The target is a lipoyl-binding domain-containing protein from Planctomycetota.

Target sequence: MIKEVTLPKISDNVDTGQVIDVLVDVGDTVDEEQSLIELETEKATFEVPSPIKGKISEIDIHKGDEIRTGQMIMKIDTEQEE

Starting nanobody, numbered sequentially along the chain: QVQLVESGGGLVQAGGSLRLSCAASGITDDNYRMGWYRQAPGKERELVAGIILIVDYTYYADSVKGRFTISRDNAKNTVYLQMNSLKPEDTAVYYCAALRSKAREYAYWGQGTQVTVSS

Predicted complex (target, then binder):
Amino acid sequence: MIKEVTLPKISDNVDTGQVIDVLVDVGDTVDEEQSLIELETEKATFEVPSPIKGKISEIDIHKGDEIRTGQMIMKIDTEQEE
Amino acid sequence: QVQLVESGGGLVQAGGSLRLSCAASGITDDNYRMGWYRQAPGKERELVAGIILIVDYTYYADSVKGRFTISRDNAKNTVYLQMNSLKPEDTAVYYCAALRSKAREYAYWGQGTQVTVSS
């Protein structure tokens, strides 16, 4: 099953961030909590963890992009039994 | 050094609410991620909710979105899980976990608190 990963709310008054790095590639298998991107916001730079386990099927953002809360960043194929 | 103690579990009827607490000691700065996992009998431990302390960034498993809320107090030593609209499928042992930023696995785990939701 393909799930969209979106950028959730960061904190009050912080709606956007700049993608400093994309830490995964299409085809990678990720675990819950595994870092997907490094994001710089006005408050701090941090790594955005995956909320789900699966295989990266699509990456919609690139290093240098400005992204905002609610924006889709990746698609992950879940329920793969290996 | 870091110790996590869960509390607030118990027996509740479906549709009810519980609030879990995770009291942390040994966490001296905001360079941690904390979260809740759960494990039902015969199933693997799964993520429920997490929070990145430095930015108050919260995230949830799809199965609990809209029903559960993770939060922390102003002293930053206690993390809560507010569980509303509970279902029998939420029955599990709930574990609090913490890790330093950039670690792949949670480094510290509590001993767990049982949540049982009856129909």
């Amino acid at each position: 099953m393909i799930k969209e990963v979106t950028l959730p709310k960061i904190s009050d008054n912080v709606d956007t961030g700049q993608v400093i790095d994309v830490l995964v590639d299409v085809g990678d298998t990720v675990d819950e909590e595994q870092s997907l991107i490094e994001l710089e916001t006005e408050k701090a730079t941090f790594e955005v963890p995956s909320p789900i386990k699966g295989k990266i099927s699509e990456i919609d953002i690139h290093k240098g992009d400005e992204i905002r809360t609610g924006q889709m960043i990746m698609k992950i194929d879940t329920e793969q039994e290996e | 050094q870091v110790q996590l103690v869960e509390s607030g579990g118990g027996l509740v009827q479906a549709g009810g609410s519980l609030r879990l607490s995770c009291a942390a000691s040994g966490i001296t700065d905001d360079n941690y991620r904390m979260g809740w996992y759960r494990q039902a009998p015969g199933k693997e431990r799964e993520l429920v909710a997490g929070i990145i302390l430095i930015v108050d960034y919260t995230y949830y498993a799809d199965s609990v979105k809209g029903r559960f809320t993770i939060s922390r107090d102003n002293a930053k030593n206690t993390v809560y899980l507010q569980m509303n609209s509970l279902k029998p499928e939420d029955t599990a042992v709930y574990y609090c976990a913490a890790l330093r930023s950039k670690a792949r696995e949670y480094a510290y785990w509590g001993q767990g608190t049982q949540v049982t939701v009856s129909s």

All structures and binding effects here are model predictions, not experimental findings.

The first candidate swaps the binder's R104S in CDR3, where the arginine has no lasting contact with the target. Engineered into the running best, for now the starting design, R104S is predicted to preserve binding. The serine makes no contact either, though the binder's K102 now rests against target E47. The swap is not kept.

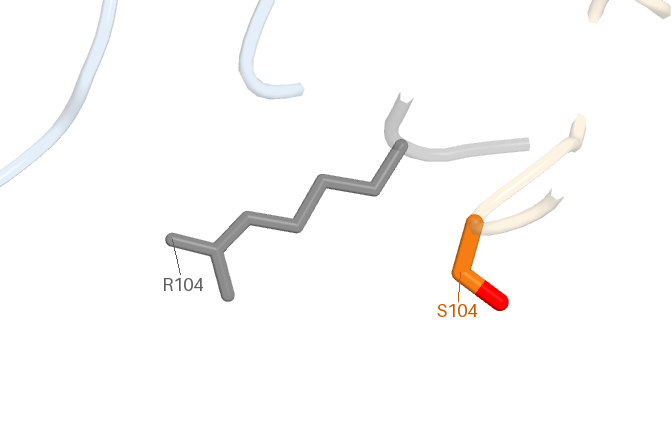
R104S, with no target residue near enough to draw; close-ups show the old side chain in gray, the new one in orange and target residues in blue. Throughout, dashed lines are the polar contacts of just the one model drawn; some don't hold up in repeat predictions, and the text doesn't count them.

Next is Y57R in CDR2, where the tyrosine lies against target P8, I10, F46 and V48. Against the running best, Y57R likely loses on binding. The model cannot place this variant reliably, but the patch is hydrophobic, and a flexible, charged arginine is probably a poor substitute for a ring there.

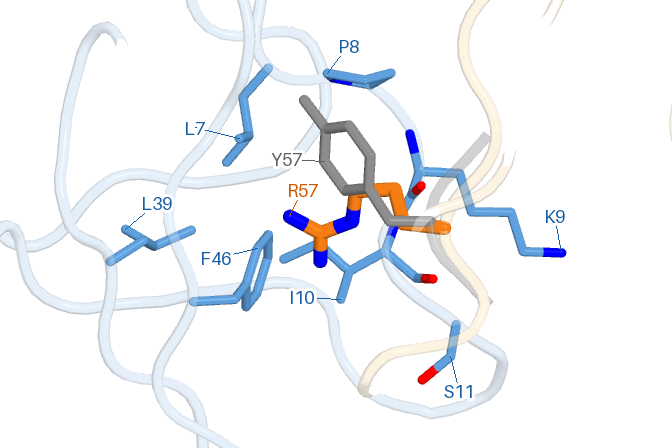
Y57R, with target L7, P8, K9, I10, S11, L39 and F46.

Y57H comes with T58K and Y106H. Besides the tyrosine on that patch, these replace a threonine grazing target P8 and K9 and a CDR3 tyrosine grazing target E33. Scoring the trio suggests poorer binding, and the pose is uncertain. The smaller, more polar histidine may cover the patch less well, but the three effects cannot be separated.

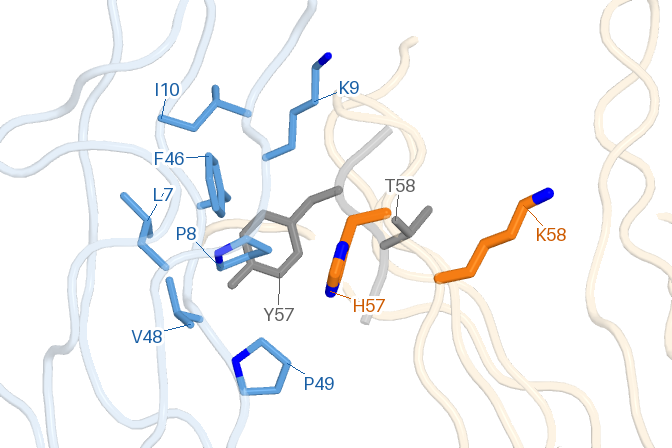
Y57H and T58K, with target L7, P8, K9, I10, F46, V48 and P49.

The next candidate combines V55I, S101D and R104S. V55 in CDR2 sits against target A44 and F46, while the two CDR3 residues hold no steady contact. This binder is predicted to bind more strongly and becomes the running best, carrying all three swaps. I55 reaches target I10, S11, K43 and F46, and its backbone hydrogen-bonds to S11. D101 only brushes F46, and S104 stays clear. The longer hydrophobic side chain is the likeliest source of the gain, though it is not tested alone.

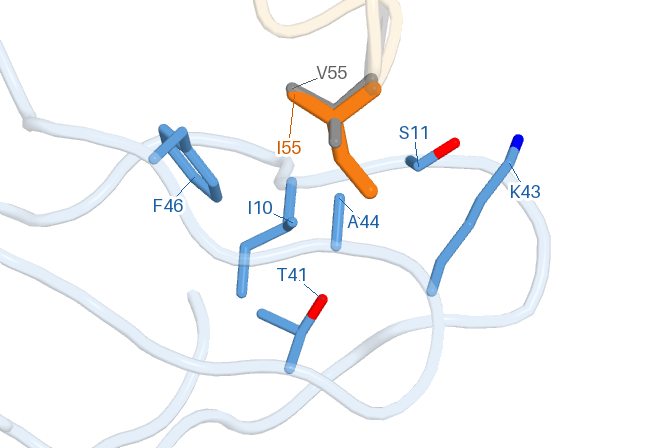
V55I, with target I10, S11, T41, K43, A44 and F46.

Y59L replaces a CDR2 tyrosine that hydrogen-bonds to target E33 and leans on E33 and P49. Compared with the running best, it produces far looser predicted binding, with no dependable pose. Leucine is still hydrophobic, but it has neither a hydroxyl for the glutamate nor a flat ring for the proline, and either could matter.

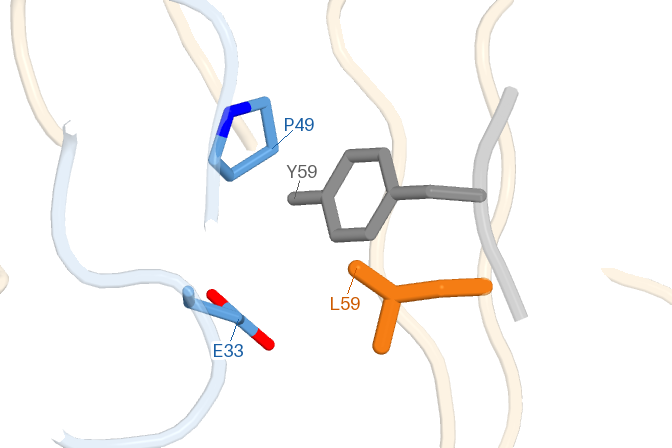
Y59L, with target E33 and P49.

I52K changes a CDR2 isoleucine nestled against target F46 and P49. Engineered into the running best, it is predicted to loosen binding greatly. The model finds no convincing arrangement, plausibly because a charged amine would have to shed water to sit against these nonpolar rings.

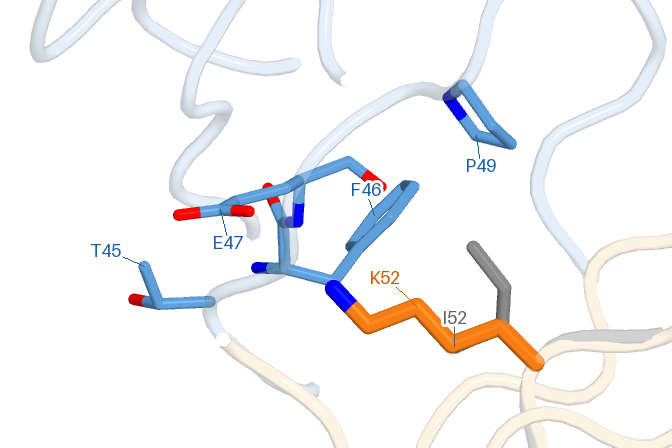
I52K, with target T45, F46, E47 and P49.

I54V and Y57D come as a pair. I54 touches target A44, and Y57 at this stage covers L7, P8, I10 and F46. Against the running best, the pair likely loses by a wide margin, and its placement is unresolved. I54V only trims a carbon, so I suspect the short, charged aspartate on the hydrophobic patch. That would fit the other replacements of Y57, although I54V may contribute.

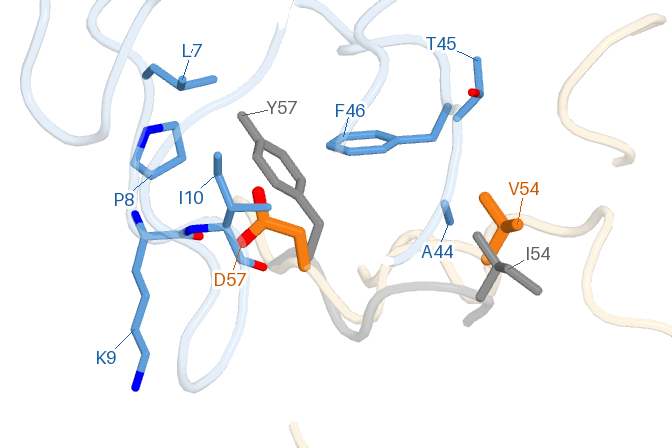
I54V and Y57D, with target L7, P8, K9, I10, A44, T45 and F46.

I52V returns to the isoleucine against target F46 and P49. Scoring it suggests better binding, and it joins the running best. Valine keeps both contacts, while the binder's I55 gains target T41 and its Y57 gains P49. Removing one carbon while staying branched and nonpolar seems to let the rest of CDR2 settle closer.

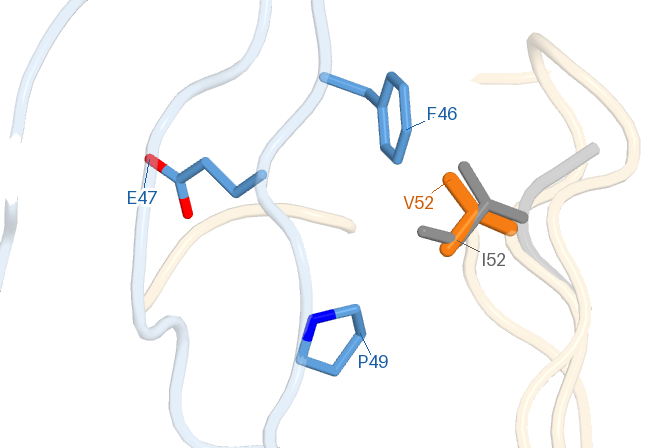
I52V, with target F46, E47 and P49.

K102A shortens a CDR3 lysine that only skims target E47. This binder is expected to bind about as strongly as the running best. Alanine skims E47 too, and a close approach between the like charges of binder D101 and target E47 disappears. Neither that relief nor the lost positive charge appears to count for much, and K102 stays.

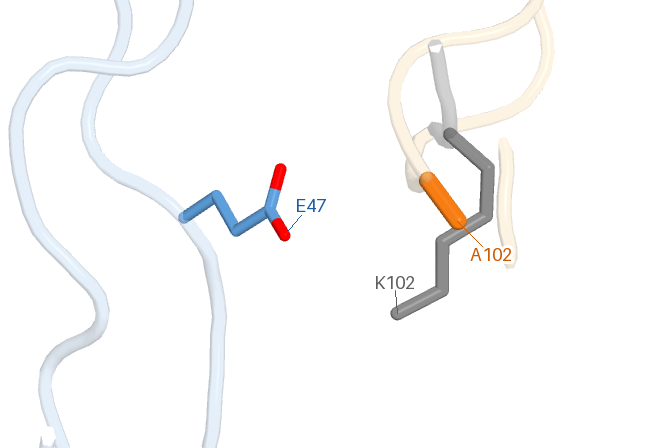
K102A, with target E47.

T58L is paired with Y106R. Here T58 just brushes target P8, and Y106 has no persistent contact. Compared with the running best, the pair produces tighter predicted binding, so both swaps go forward. L58 still only brushes P8, and R106 has no steady partner in this model, so the contacts do not explain the gain. Extra positive charge might suit this acidic target, but neither swap is isolated.

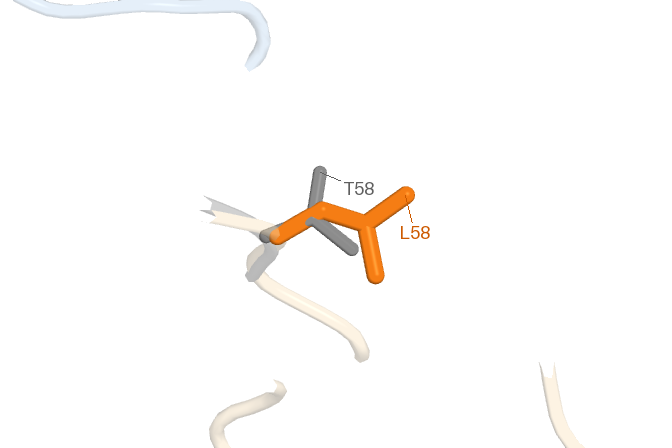
T58L, with no target residue near enough to draw.

L99G removes a CDR3 side chain that lightly touches target E33. Engineered into the running best, it is predicted to tighten binding and is kept. The glycine makes no steady contact, but the binder's R33 in CDR1 gives up a salt bridge to target E33 and gains a hydrogen bond to the backbone of target E47. In this design the binder's R106 also forms a salt bridge with E33. The extra room or flexibility may let the arginines find better positions.

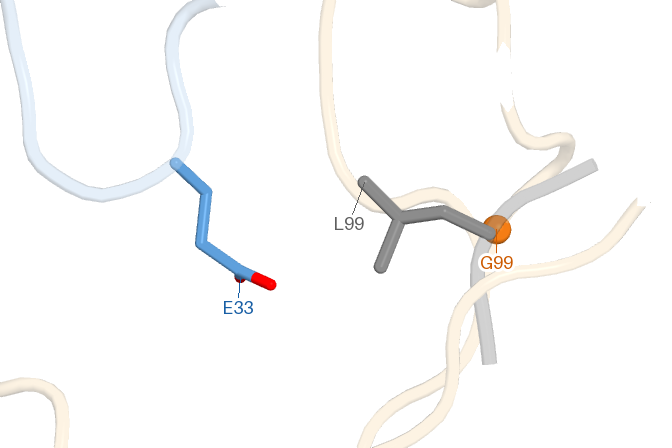
L99G, with target E33.

V52D and D101T alter the valine against target F46 and P49 and an aspartate at the fringe of F46 and E47. Against the running best, this candidate likely loses heavily, and the model cannot settle on a pose. A carboxylate on a nonpolar surface, near the acidic E47, is the natural suspect, echoing the charged lysine at 52. A share for D101T cannot be excluded.

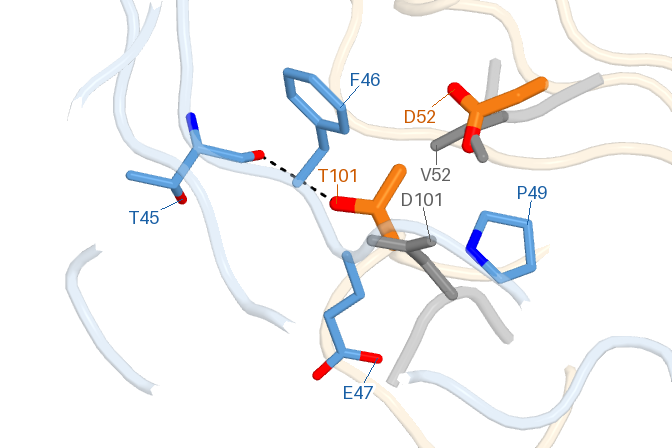
V52D and D101T, with target T45, F46, E47 and P49.

R33L, V52Y and Y59W all change residues that touch target P49. The binder's R33 also hydrogen-bonds to target S35 and the backbone of E33 and E47, V52 meets F46, and Y59 hydrogen-bonds to E33. Scoring the set suggests much poorer binding, without a trustworthy pose. Leucine cannot make the arginine's hydrogen bonds, tyrosine may crowd position 52, and tryptophan lacks the hydroxyl at 59. Any of these could be enough.

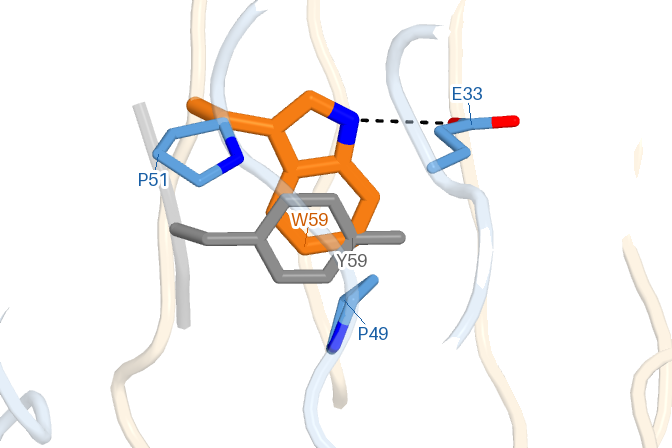
Y59W, with target E33, P49 and P51.

The next candidate carries V52L, D101R and R106M. V52 rests on target F46 and P49, D101 grazes F46 and E47, and R106 pairs with E33. This binder is predicted to bind far more weakly than the running best, and how it would dock is unclear. Methionine cannot keep the salt bridge, leucine may be the wrong size or shape at 52, and arginine reverses the charge at 101. The blame cannot be apportioned.

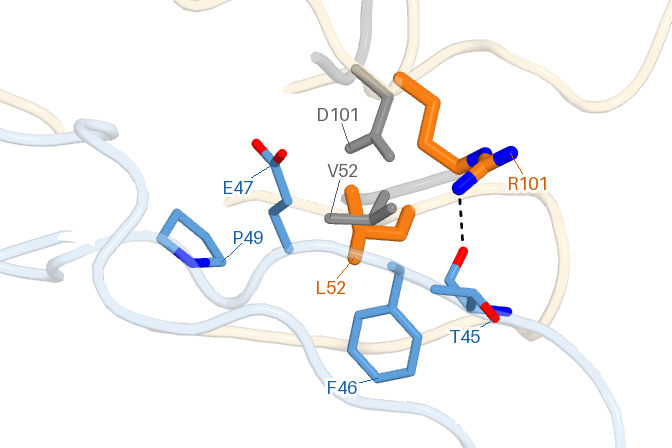
V52L and D101R, with target T45, F46, E47 and P49.

V52I and S104R restore two starting residues, replacing the valine on target F46 and P49 and a serine with no steady contact. Compared with the running best, they produce looser predicted binding. I52 keeps F46 and P49, and R104 even forms a salt bridge with target D31 and touches Q34. However, the binder's R33 loses target P49, I55 loses T41 and Y57 loses L7. Given the earlier single swaps at these positions, the likely reading is that isoleucine props its neighbors away from the target, and the peripheral salt bridge does not compensate.

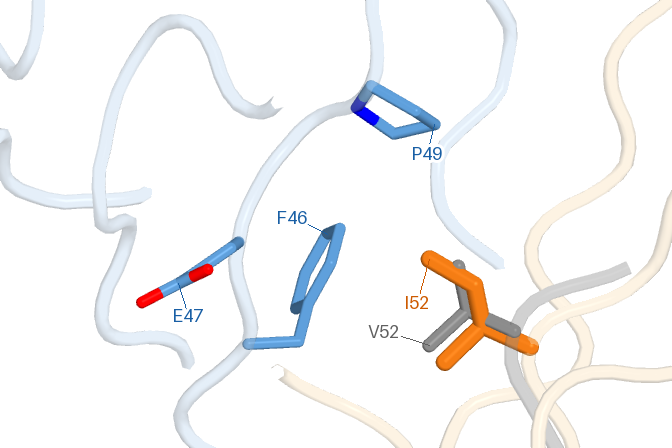
V52I, with target F46, E47 and P49.

R33L, I55P and D101L come together. The binder's R33 holds its hydrogen bonds to target E33, S35 and E47, and D101 grazes F46 and E47. I55 lies against S11, T41, K43, A44 and F46, with a backbone hydrogen bond to S11. Engineered into the running best, the swaps are predicted to loosen binding sharply, leaving no credible pose. Proline lacks a backbone NH and could distort CDR2, but the arginine's hydrogen bonds go too, so no single cause stands out.

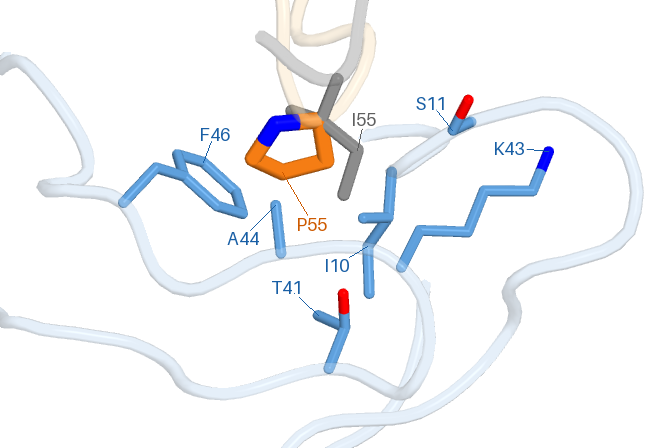
I55P, with target I10, S11, T41, K43, A44 and F46.

I55T and D101T replace the isoleucine lodged among target S11, T41, K43, A44 and F46 and the aspartate bordering F46 and E47. Against the running best, the pair likely loses by a large margin, with the pose again uncertain. Threonine is branched like isoleucine but shorter and polar, so it probably fills the site poorly. Still, D101T appears in two much weaker candidates and never alone, so it may share responsibility.

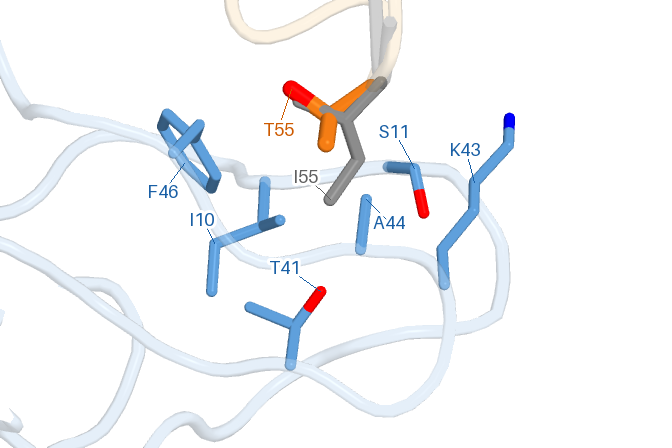
I55T, with target I10, S11, T41, K43, A44 and F46.

The best design overall is the one completed by L99G, carrying I52V, V55I, T58L, L99G, S101D, R104S and Y106R. It is predicted to bind far better than the start, with a confidently modelled interface.

Final sequence: QVQLVESGGGLVQAGGSLRLSCAASGITDDNYRMGWYRQAPGKERELVAGIVLIIDYLYYADSVKGRFTISRDNAKNTVYLQMNSLKPEDTAVYYCAAGRDKASERAYWGQGTQVTVSS

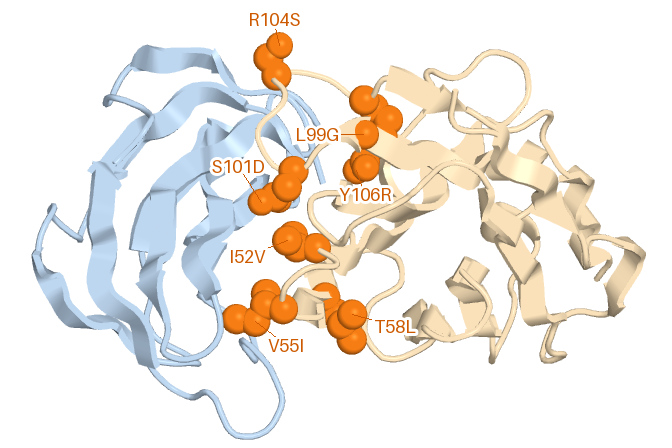
The final complex, with the target in pale blue, the binder in pale orange and side chains that differ from the start as orange spheres.

The predictions favor a binder whose CDR2 fits closely over the target's hydrophobic surface around F46 and P49. That means a small, branched, nonpolar valine at 52, isoleucine at 55 reaching toward target S11 and T41, and I54 against A44. It also means tyrosine at 57 across the target's L7, P8, I10 and V48, and tyrosine at 59 spanning P49 and E33.

Around that core, the models favor polar partners for a largely acidic surface. The binder's R33 hydrogen-bonds to target S35 and nearby backbone, and R106 pairs with target E33, with glycine at 99 apparently making room. In the framework, Y37 and L47 meet the target around E32 and E33, while binder E44 and D62 pair with target K53 and K3, though none of these is varied. Binder positions 102 and 104 look tolerant, even though K102 pairs with target E38 in the final model.

The predictions argue against charge or extra bulk at 52 and against giving up either tyrosine at 57 or 59. Less firmly, since these swaps only appear alongside others, they disfavor proline or a polar residue at 55 and the loss of the arginines at 33 and 106.